# A helical minibinder for a halobacterial DUF3006 domain

A phenylalanine, set beside an arginine in a loop of the target, was the most distinctive residue of the site, and neighbouring strands added both charged and nonpolar side chains. The target was a DUF3006 domain-containing protein from Halobacteria, possibly just one domain of it, and the binder had 65 residues.

Target sequence: MTTHVYTGVVDRIVDDTTAVILLERNGTTIEQLDVPKETLPTDGQHEGAVFEITVRFAIESMEYLPETEVDRKQAAQDRLDGLSKRLGESDDDAESTESQ

Starting binder: SDREVAELLEAFERELAANPGLTVEEAFAAMERHGERALALPGVDPEEVPRRFRRAFYRWLRARQ

This is the structural model for those sequences.
């Protein structure tokens, strides 16, 4: 018996009915699955949700990984911000009192 | 062999096509029956074979909508 475990990420929800899930291996997308949104665990029915997905022939089980979702969002934000952007925010503090 | 895998996959696809009223549960069971036999064949790729069956299953699922 052969089962495979993947990290699955909800790439998008189409028409509020279909979840497009990307199965990843080593950070690379290897397969796309389109499933009805309501088949996902309730807490993970949104873009960016991350699951551990056990697959034998079709999806056997899904486990929502909220901490992994947060970590991935933070890592992506850190890459976008870059050190130069964060340094700019720090430098600007000396003159202004407005929030932004 | 790869030929034997293709025959099992084709049998699965024909069962889906011949029975447009199958439930998702029944189609899943059909996939398991044919796919398990394909995985039991010597020399088959244990990741590729299920992926071929999954593609056929999800294609069927999408076409129902």
């Amino acid at each position: 018996m052969t089962t495979h475990v993947y990290t699955g990420v909800v790439d998008r929800i189409v028409d509020d009915t279909t979840a497009v899930i990307l199965l990843e291996r080593n950070g690379t997308t290897i397969e796309q699955l389109d499933v009805p949104k309501e088949t996902l665990p309730t807490d993970g029915q949104h873009e960016g949700a991350v699951f551990e997905i056990t697959v034998r022939f079709a999806i056997e089980s899904m486990e929502y990984l909220p901490e992994t979702e947060v970590d991935r969002k933070q890592a992506a934000q850190d890459r976008l911000d870059g050190l130069s952007k964060r340094l700019g925010e720090s430098d600007d503090d000396a003159e202004s009192t407005e929030s932004q | 062999s790869d030929r034997e895998v293709a025959e099992l996959l084709e049998a699965f696809e024909r069962e889906l096509a011949a029975n447009p009223g199958l439930t998702v549960e029944e189609a899943f069971a059909a996939m398991e029956r044919h796919g398990e036999r394909a995985l039991a064949l010597p020399g088959v790729d244990p990741e590729e074979v299920p992926r071929r069956f999954r593609r056929a299953f999800y294609r069927w699922l999408r076409a129902r909508q």

All structures and effects described here were computed rather than measured, and remain unverified predictions.

At the start, the binder's second helix lay against the target loop of Arg56, Phe57 and Ala58, while its third helix reached both that loop and the strands. Each swap was made in the binder, on the best design so far, and judged against that design.

## The third helix and the target strands

Gln65Glu left predicted binding essentially unchanged. Neither side chain made steady contact from the binder's tip. A salt bridge appeared elsewhere, between binder Arg51 and target Glu31, without evident benefit, and the starting design was kept.

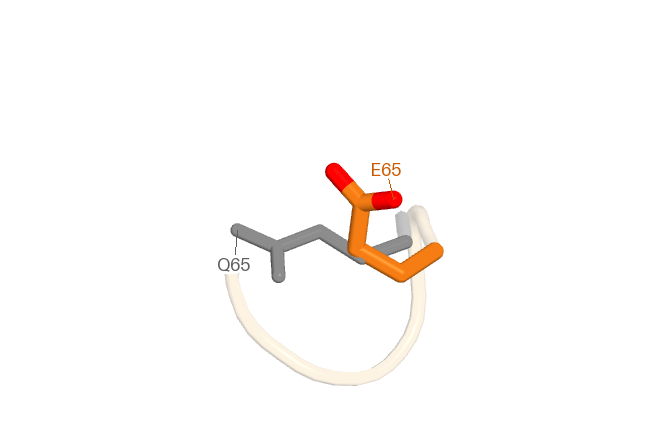
Gln65Glu, with the old binder laid onto the new pose and no target residue near enough to draw; close-ups show old side chains in gray, new ones in orange and target residues in blue. Throughout, dashed lines are the polar contacts of just the one model drawn; a bond that most other predictions lack is treated as absent in the text.

Arg54Met was computed to be unfavorable. In the third helix, the arginine had formed a salt bridge with target Glu31 and packed against target Val55, Phe57 and Ala58. Methionine offered a long side chain without the charge, and the binder could no longer be placed reliably.

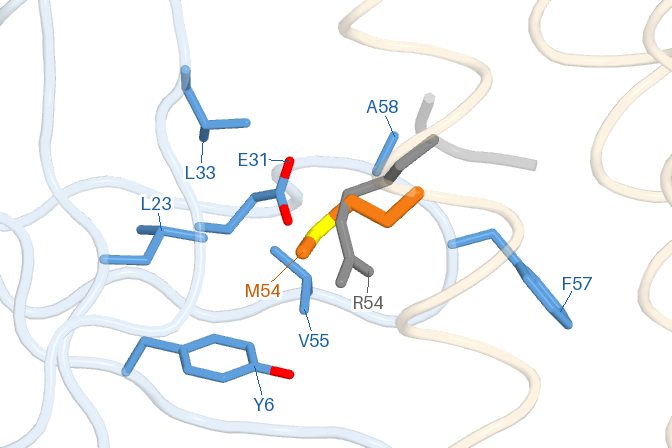
Arg54Met with target Glu31, Val55, Phe57 and Ala58.

With Phe28Gln+Arg51Phe, the modelled interface improved. Gln28, in the second helix, rested on target Ala58 as the phenylalanine had. In the third helix, Phe51 packed against target Glu31, whereas the arginine had only grazed Ile30 and Glu31. The closer packing may have helped, but neither swap was tested alone. Both were carried forward.

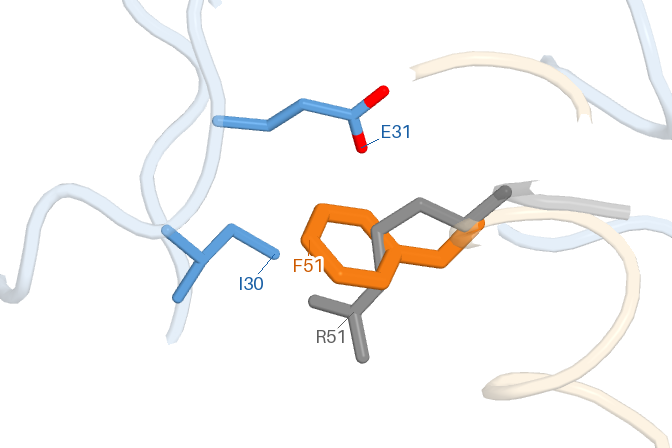
Arg51Phe with target Ile30 and Glu31.

Glu47Asp+Leu61Thr was inferior by the score. Binder Glu47 had packed on target His4, hydrogen-bonded to Tyr6 and formed a salt bridge with Arg25; aspartate made only a hydrogen bond to His4. Position 61 just brushed target Asp34 before and after. The shorter reach of aspartate was the likelier cause, though the two third-helix swaps were not separated.

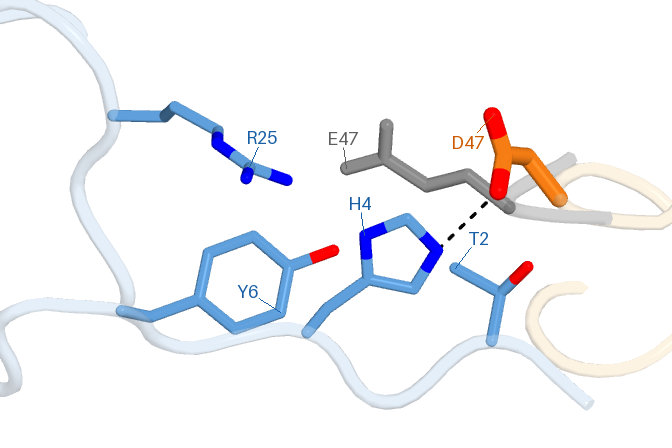
Glu47Asp with target His4, Tyr6 and Arg25.

Glu36Gly+Arg54Ile was predicted to be severely damaging. In the second helix, Glu36 had paired with target Arg56 and lain against target Phe57. Binder Arg54 had paired with target Glu31 and hydrogen-bonded to the Arg56 backbone. With both salt bridges removed, no dependable binding arrangement emerged, and the loss could not be apportioned between the swaps.

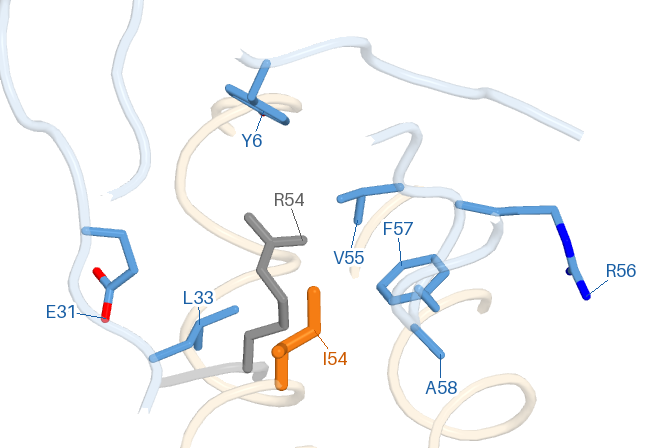
Arg54Ile with target Glu31, Val55, Arg56 and Phe57.

Predicted binding was weaker with Arg54His, and the binder's placement became uncertain. Histidine is shorter than arginine and mostly neutral. Taken with the methionine and isoleucine designs, this suggested that the position needed both length and positive charge to engage target Glu31 and the loop together. Arg54 stayed.

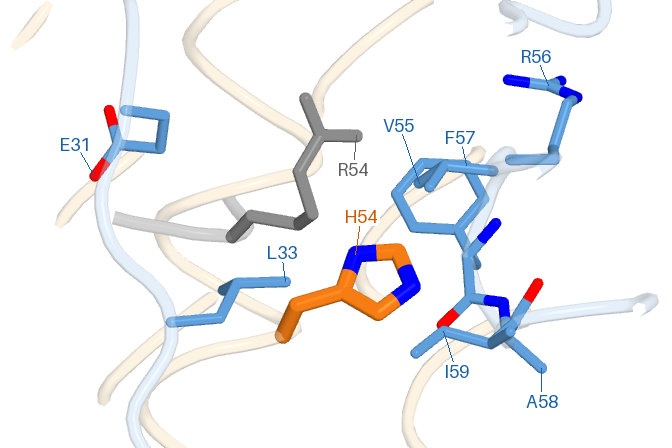
Arg54His with target Glu31, Val55, Arg56 and Phe57.

## Around the target loop and the flanking strands

The modelled interface deteriorated sharply with Gln28Met+Gly35Leu. In the second helix, Gln28 had packed on target Ala58, and Gly35 had lightly touched target Phe57. The new design had no well-defined position on the target. Leucine may have crowded the ring where glycine had left room, but the methionine could also have contributed.

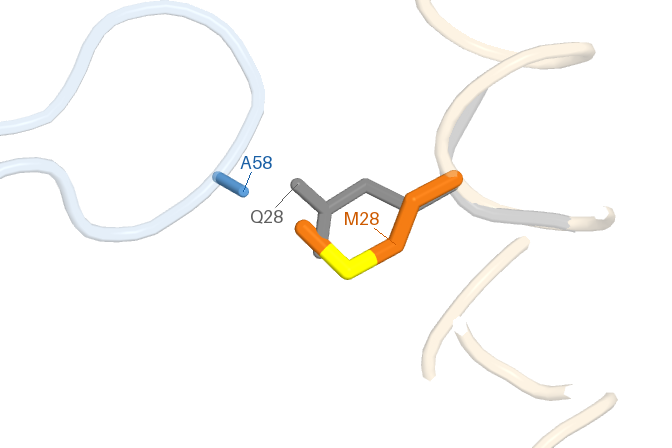
Gln28Met with target Ala58, the variant laid onto the earlier design's pose.

Tyr58Phe was predicted to be tolerated. Either ring packed from the third helix against target Leu33 and Asp34, suggesting that the hydroxyl added little in this arrangement. Binder Arg62 lost its packing on Asp34 at no apparent cost. Tyrosine was retained.

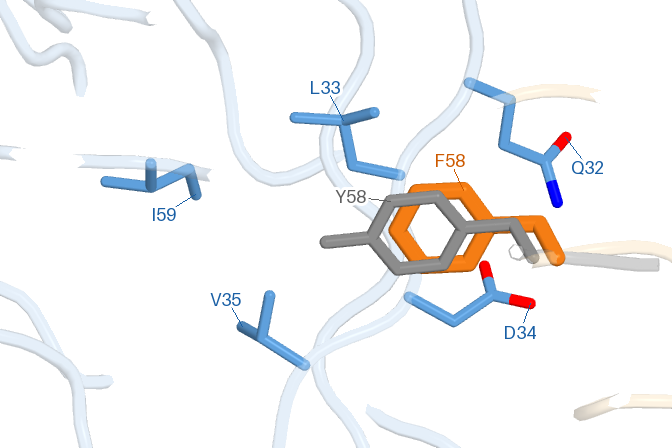
Tyr58Phe with target Leu33 and Asp34.

Glu36Val was computed to be strongly unfavorable. The glutamate's salt bridge with target Arg56 and packing on target Phe57 gave way to an unreliable model of the complex. Valine cannot pair with arginine, and its branched side chain suits helices poorly; either property could have mattered.

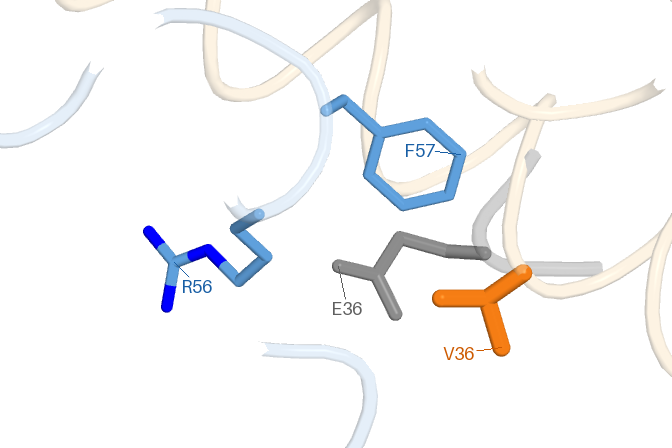
Glu36Val with target Arg56 and Phe57.

Val24Arg made predicted binding much stronger. The valine, in the second helix, had no persistent contact with the target, whereas the longer arginine hydrogen-bonded to the backbone of target Asp34. A positive charge may also have suited this acidic part of the target. This became the best design so far.

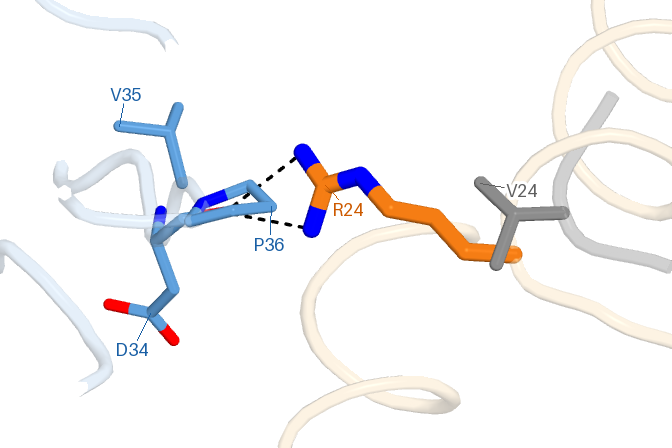
Val24Arg with target Asp34, Val35 and Pro36.

Pro46Arg was predicted to be damaging. In the loop before the third helix, the proline's backbone had hydrogen-bonded to target His4, while arginine only skimmed target Thr2 and His4. The rigid proline probably held the loop in a shape suited to that bond, and it was kept.

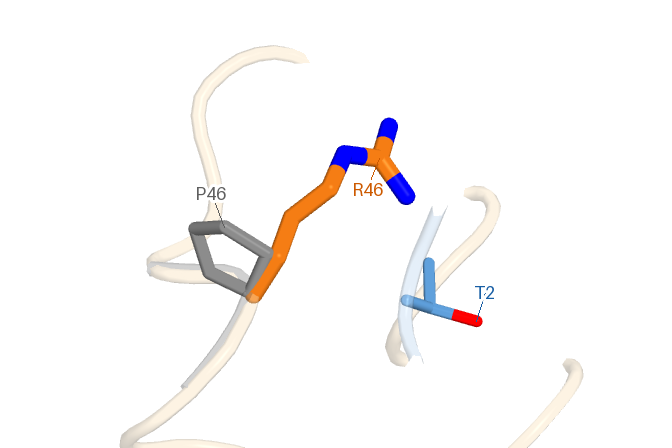
Pro46Arg with target Thr2.

Phe53Met was far inferior by the score. Binder Phe53 had packed from the third helix against target Phe57, and with methionine the binder found no convincing placement. A flexible chain was presumably a poor substitute for a flat ring, whether against the target or in supporting the binder's own helices.

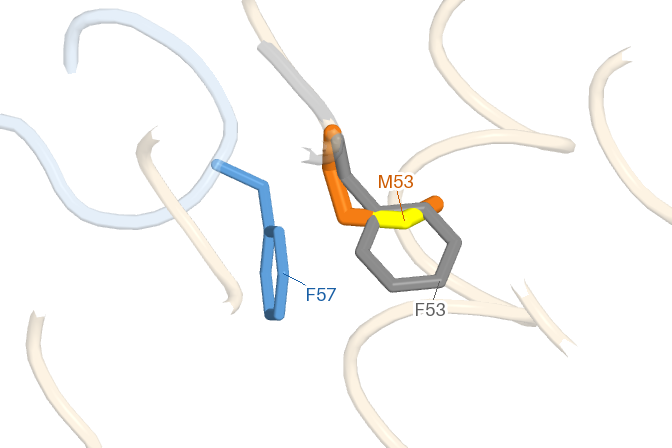
Phe53Met with target Phe57, the variant laid onto the earlier design's pose.

## Near target Arg56, Phe57 and Pro36

For Glu36Gln+Phe51Ile, the modelled interface deteriorated. Gln36 still packed on target Phe57 but lacked the salt bridge to Arg56, while Ile51 preserved the packing on target Glu31. The binder shifted: its Met31 and Arg54 gained contacts, but its Arg24, Glu47 and Tyr58 lost some. The missing charge was a plausible cause, although the paired swaps left this open.

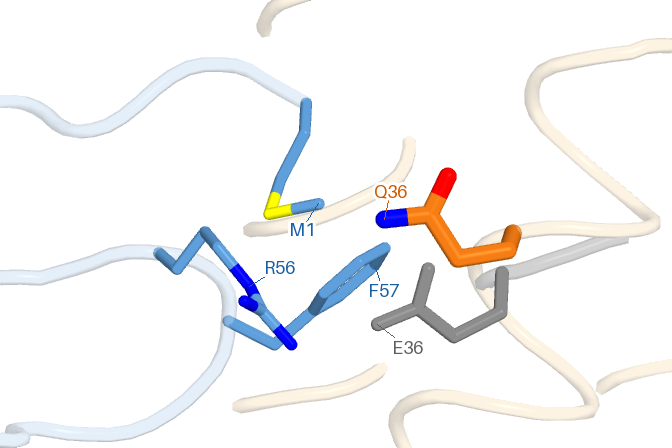
Glu36Gln with target Arg56 and Phe57.

Predicted binding was much weaker with Glu36His. Histidine lay against target Phe57 as glutamate had, but made no salt bridge with target Arg56. Packing on the ring was apparently not enough at this position.

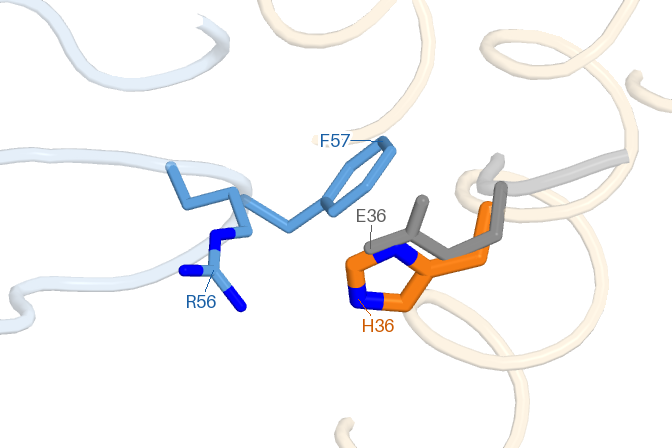
Glu36His with target Arg56 and Phe57.

Glu36Asp was predicted to be advantageous. Aspartate kept the salt bridge with target Arg56 while giving up the packing on Phe57, which pointed to charge as the important feature. The binder shifted, so that its Glu32 also paired with Arg56, its Met31 packed on target Ala58 and its Arg54 reached target Leu33.

These gains seemingly outweighed losses at target Asp34: the hydrogen bond from binder Arg24, the packing of Tyr58 and a salt bridge from Arg62. Asp36 was carried forward.

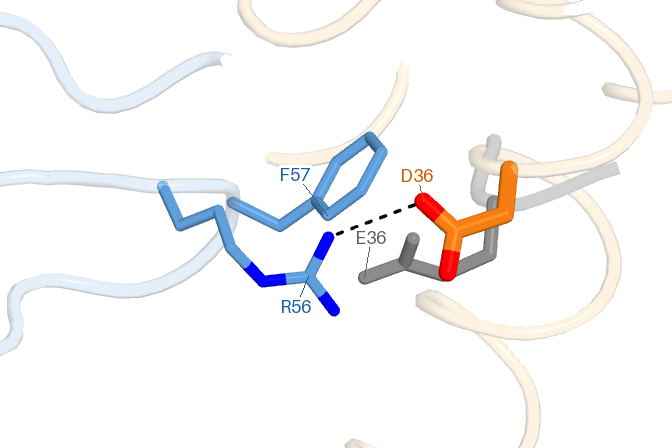
Glu36Asp with target Arg56 and Phe57.

Leu39Ile was computed to be neutral. Both side chains packed from the second helix against target Phe57, so a nonpolar residue of this size appeared adequate with either branching. Leucine remained.

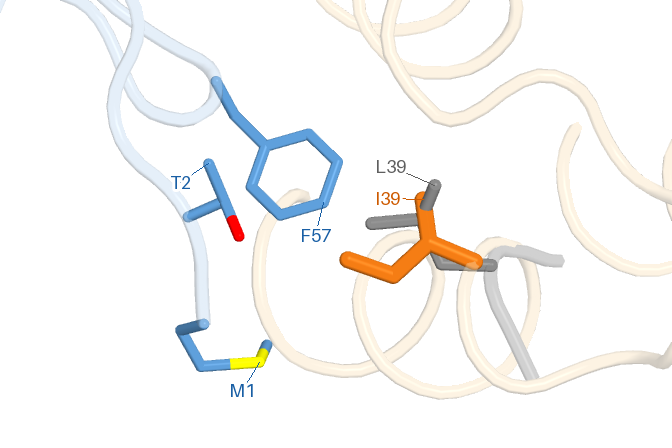
Leu39Ile with target Met1, Thr2 and Phe57.

Asp36Arg was computed to be highly unfavorable. It replaced the acidic partner of target Arg56 with a like charge, and the binder's placement could no longer be trusted. Repulsion was a likely contributor, consistent with the poorer results of every non-acidic residue tried here.

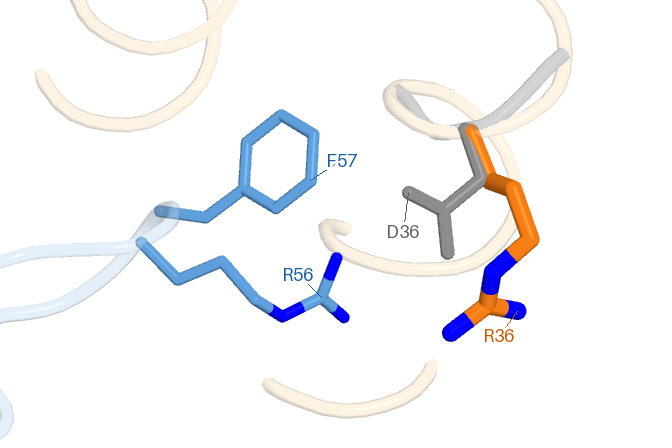
Asp36Arg with target Arg56 and Phe57, the variant laid onto the earlier design's pose.

Leu61Pro was predicted to be very damaging. The leucine had by now come to rest on target Pro36, whereas proline made no lasting contact. Binder Arg62 lost its packing on target Thr18 and its hydrogen bond to the Asp34 backbone, and binder Glu47 lost its bond to target Tyr6, although binder Arg64 gained packing on Asp34. Proline probably distorted the third helix.

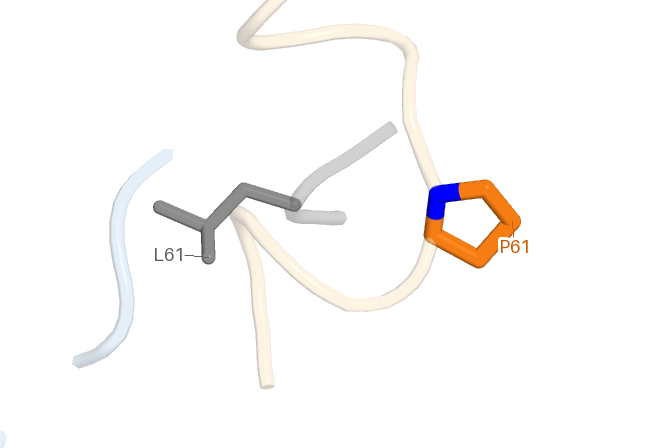
Leu61Pro, with the old binder laid onto the new pose and no target residue near enough to draw.

## The interface as a whole

The best design overall was Val24Arg+Phe28Gln+Glu36Asp+Arg51Phe. It was far superior to the start by the score, and its interface was predicted with confidence.

Final binder: SDREVAELLEAFERELAANPGLTREEAQAAMERHGDRALALPGVDPEEVPFRFRRAFYRWLRARQ

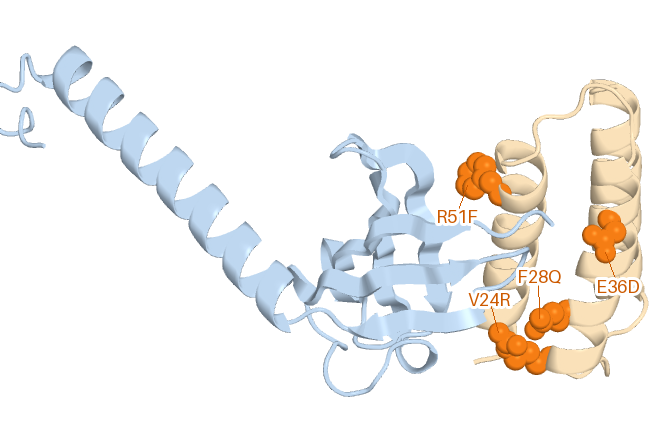
The final complex, with the target in pale blue, the binder in pale orange and side chains that differ from the start as orange spheres.

The predictions favored a close-fitting, largely nonpolar surround for target Phe57, supplied by binder Met31, Leu39, Pro50 and Phe53. Position 53 did much better with its ring than with methionine, while position 39 accepted leucine or isoleucine. Beside this cluster, target Arg56 called for an acid at binder position 36, preferably aspartate, supported by Glu32. Binder Arg54 linked target Glu31 to the loop backbone, and no replacement matched it.

Along the strands, the predictions favored binder Pro46 beside target His4, a glutamate at 47 long enough to reach target Tyr6 and Arg25, and an aromatic ring at 58 against target Leu33. An unbroken third helix let binder Leu61 and Arg62 meet target Pro36. Gln28 and Phe51 were favored as a pair. Arg24 brought a large predicted gain, although its hydrogen bond did not persist in the final model.

The changes to avoid were a neutral or positive residue at binder position 36, loss of the arginine at 54 or the proline at 46, and a proline at 61. Shortening Glu47 and adding bulk at Gly35 also looked risky, though each was tested only alongside another swap.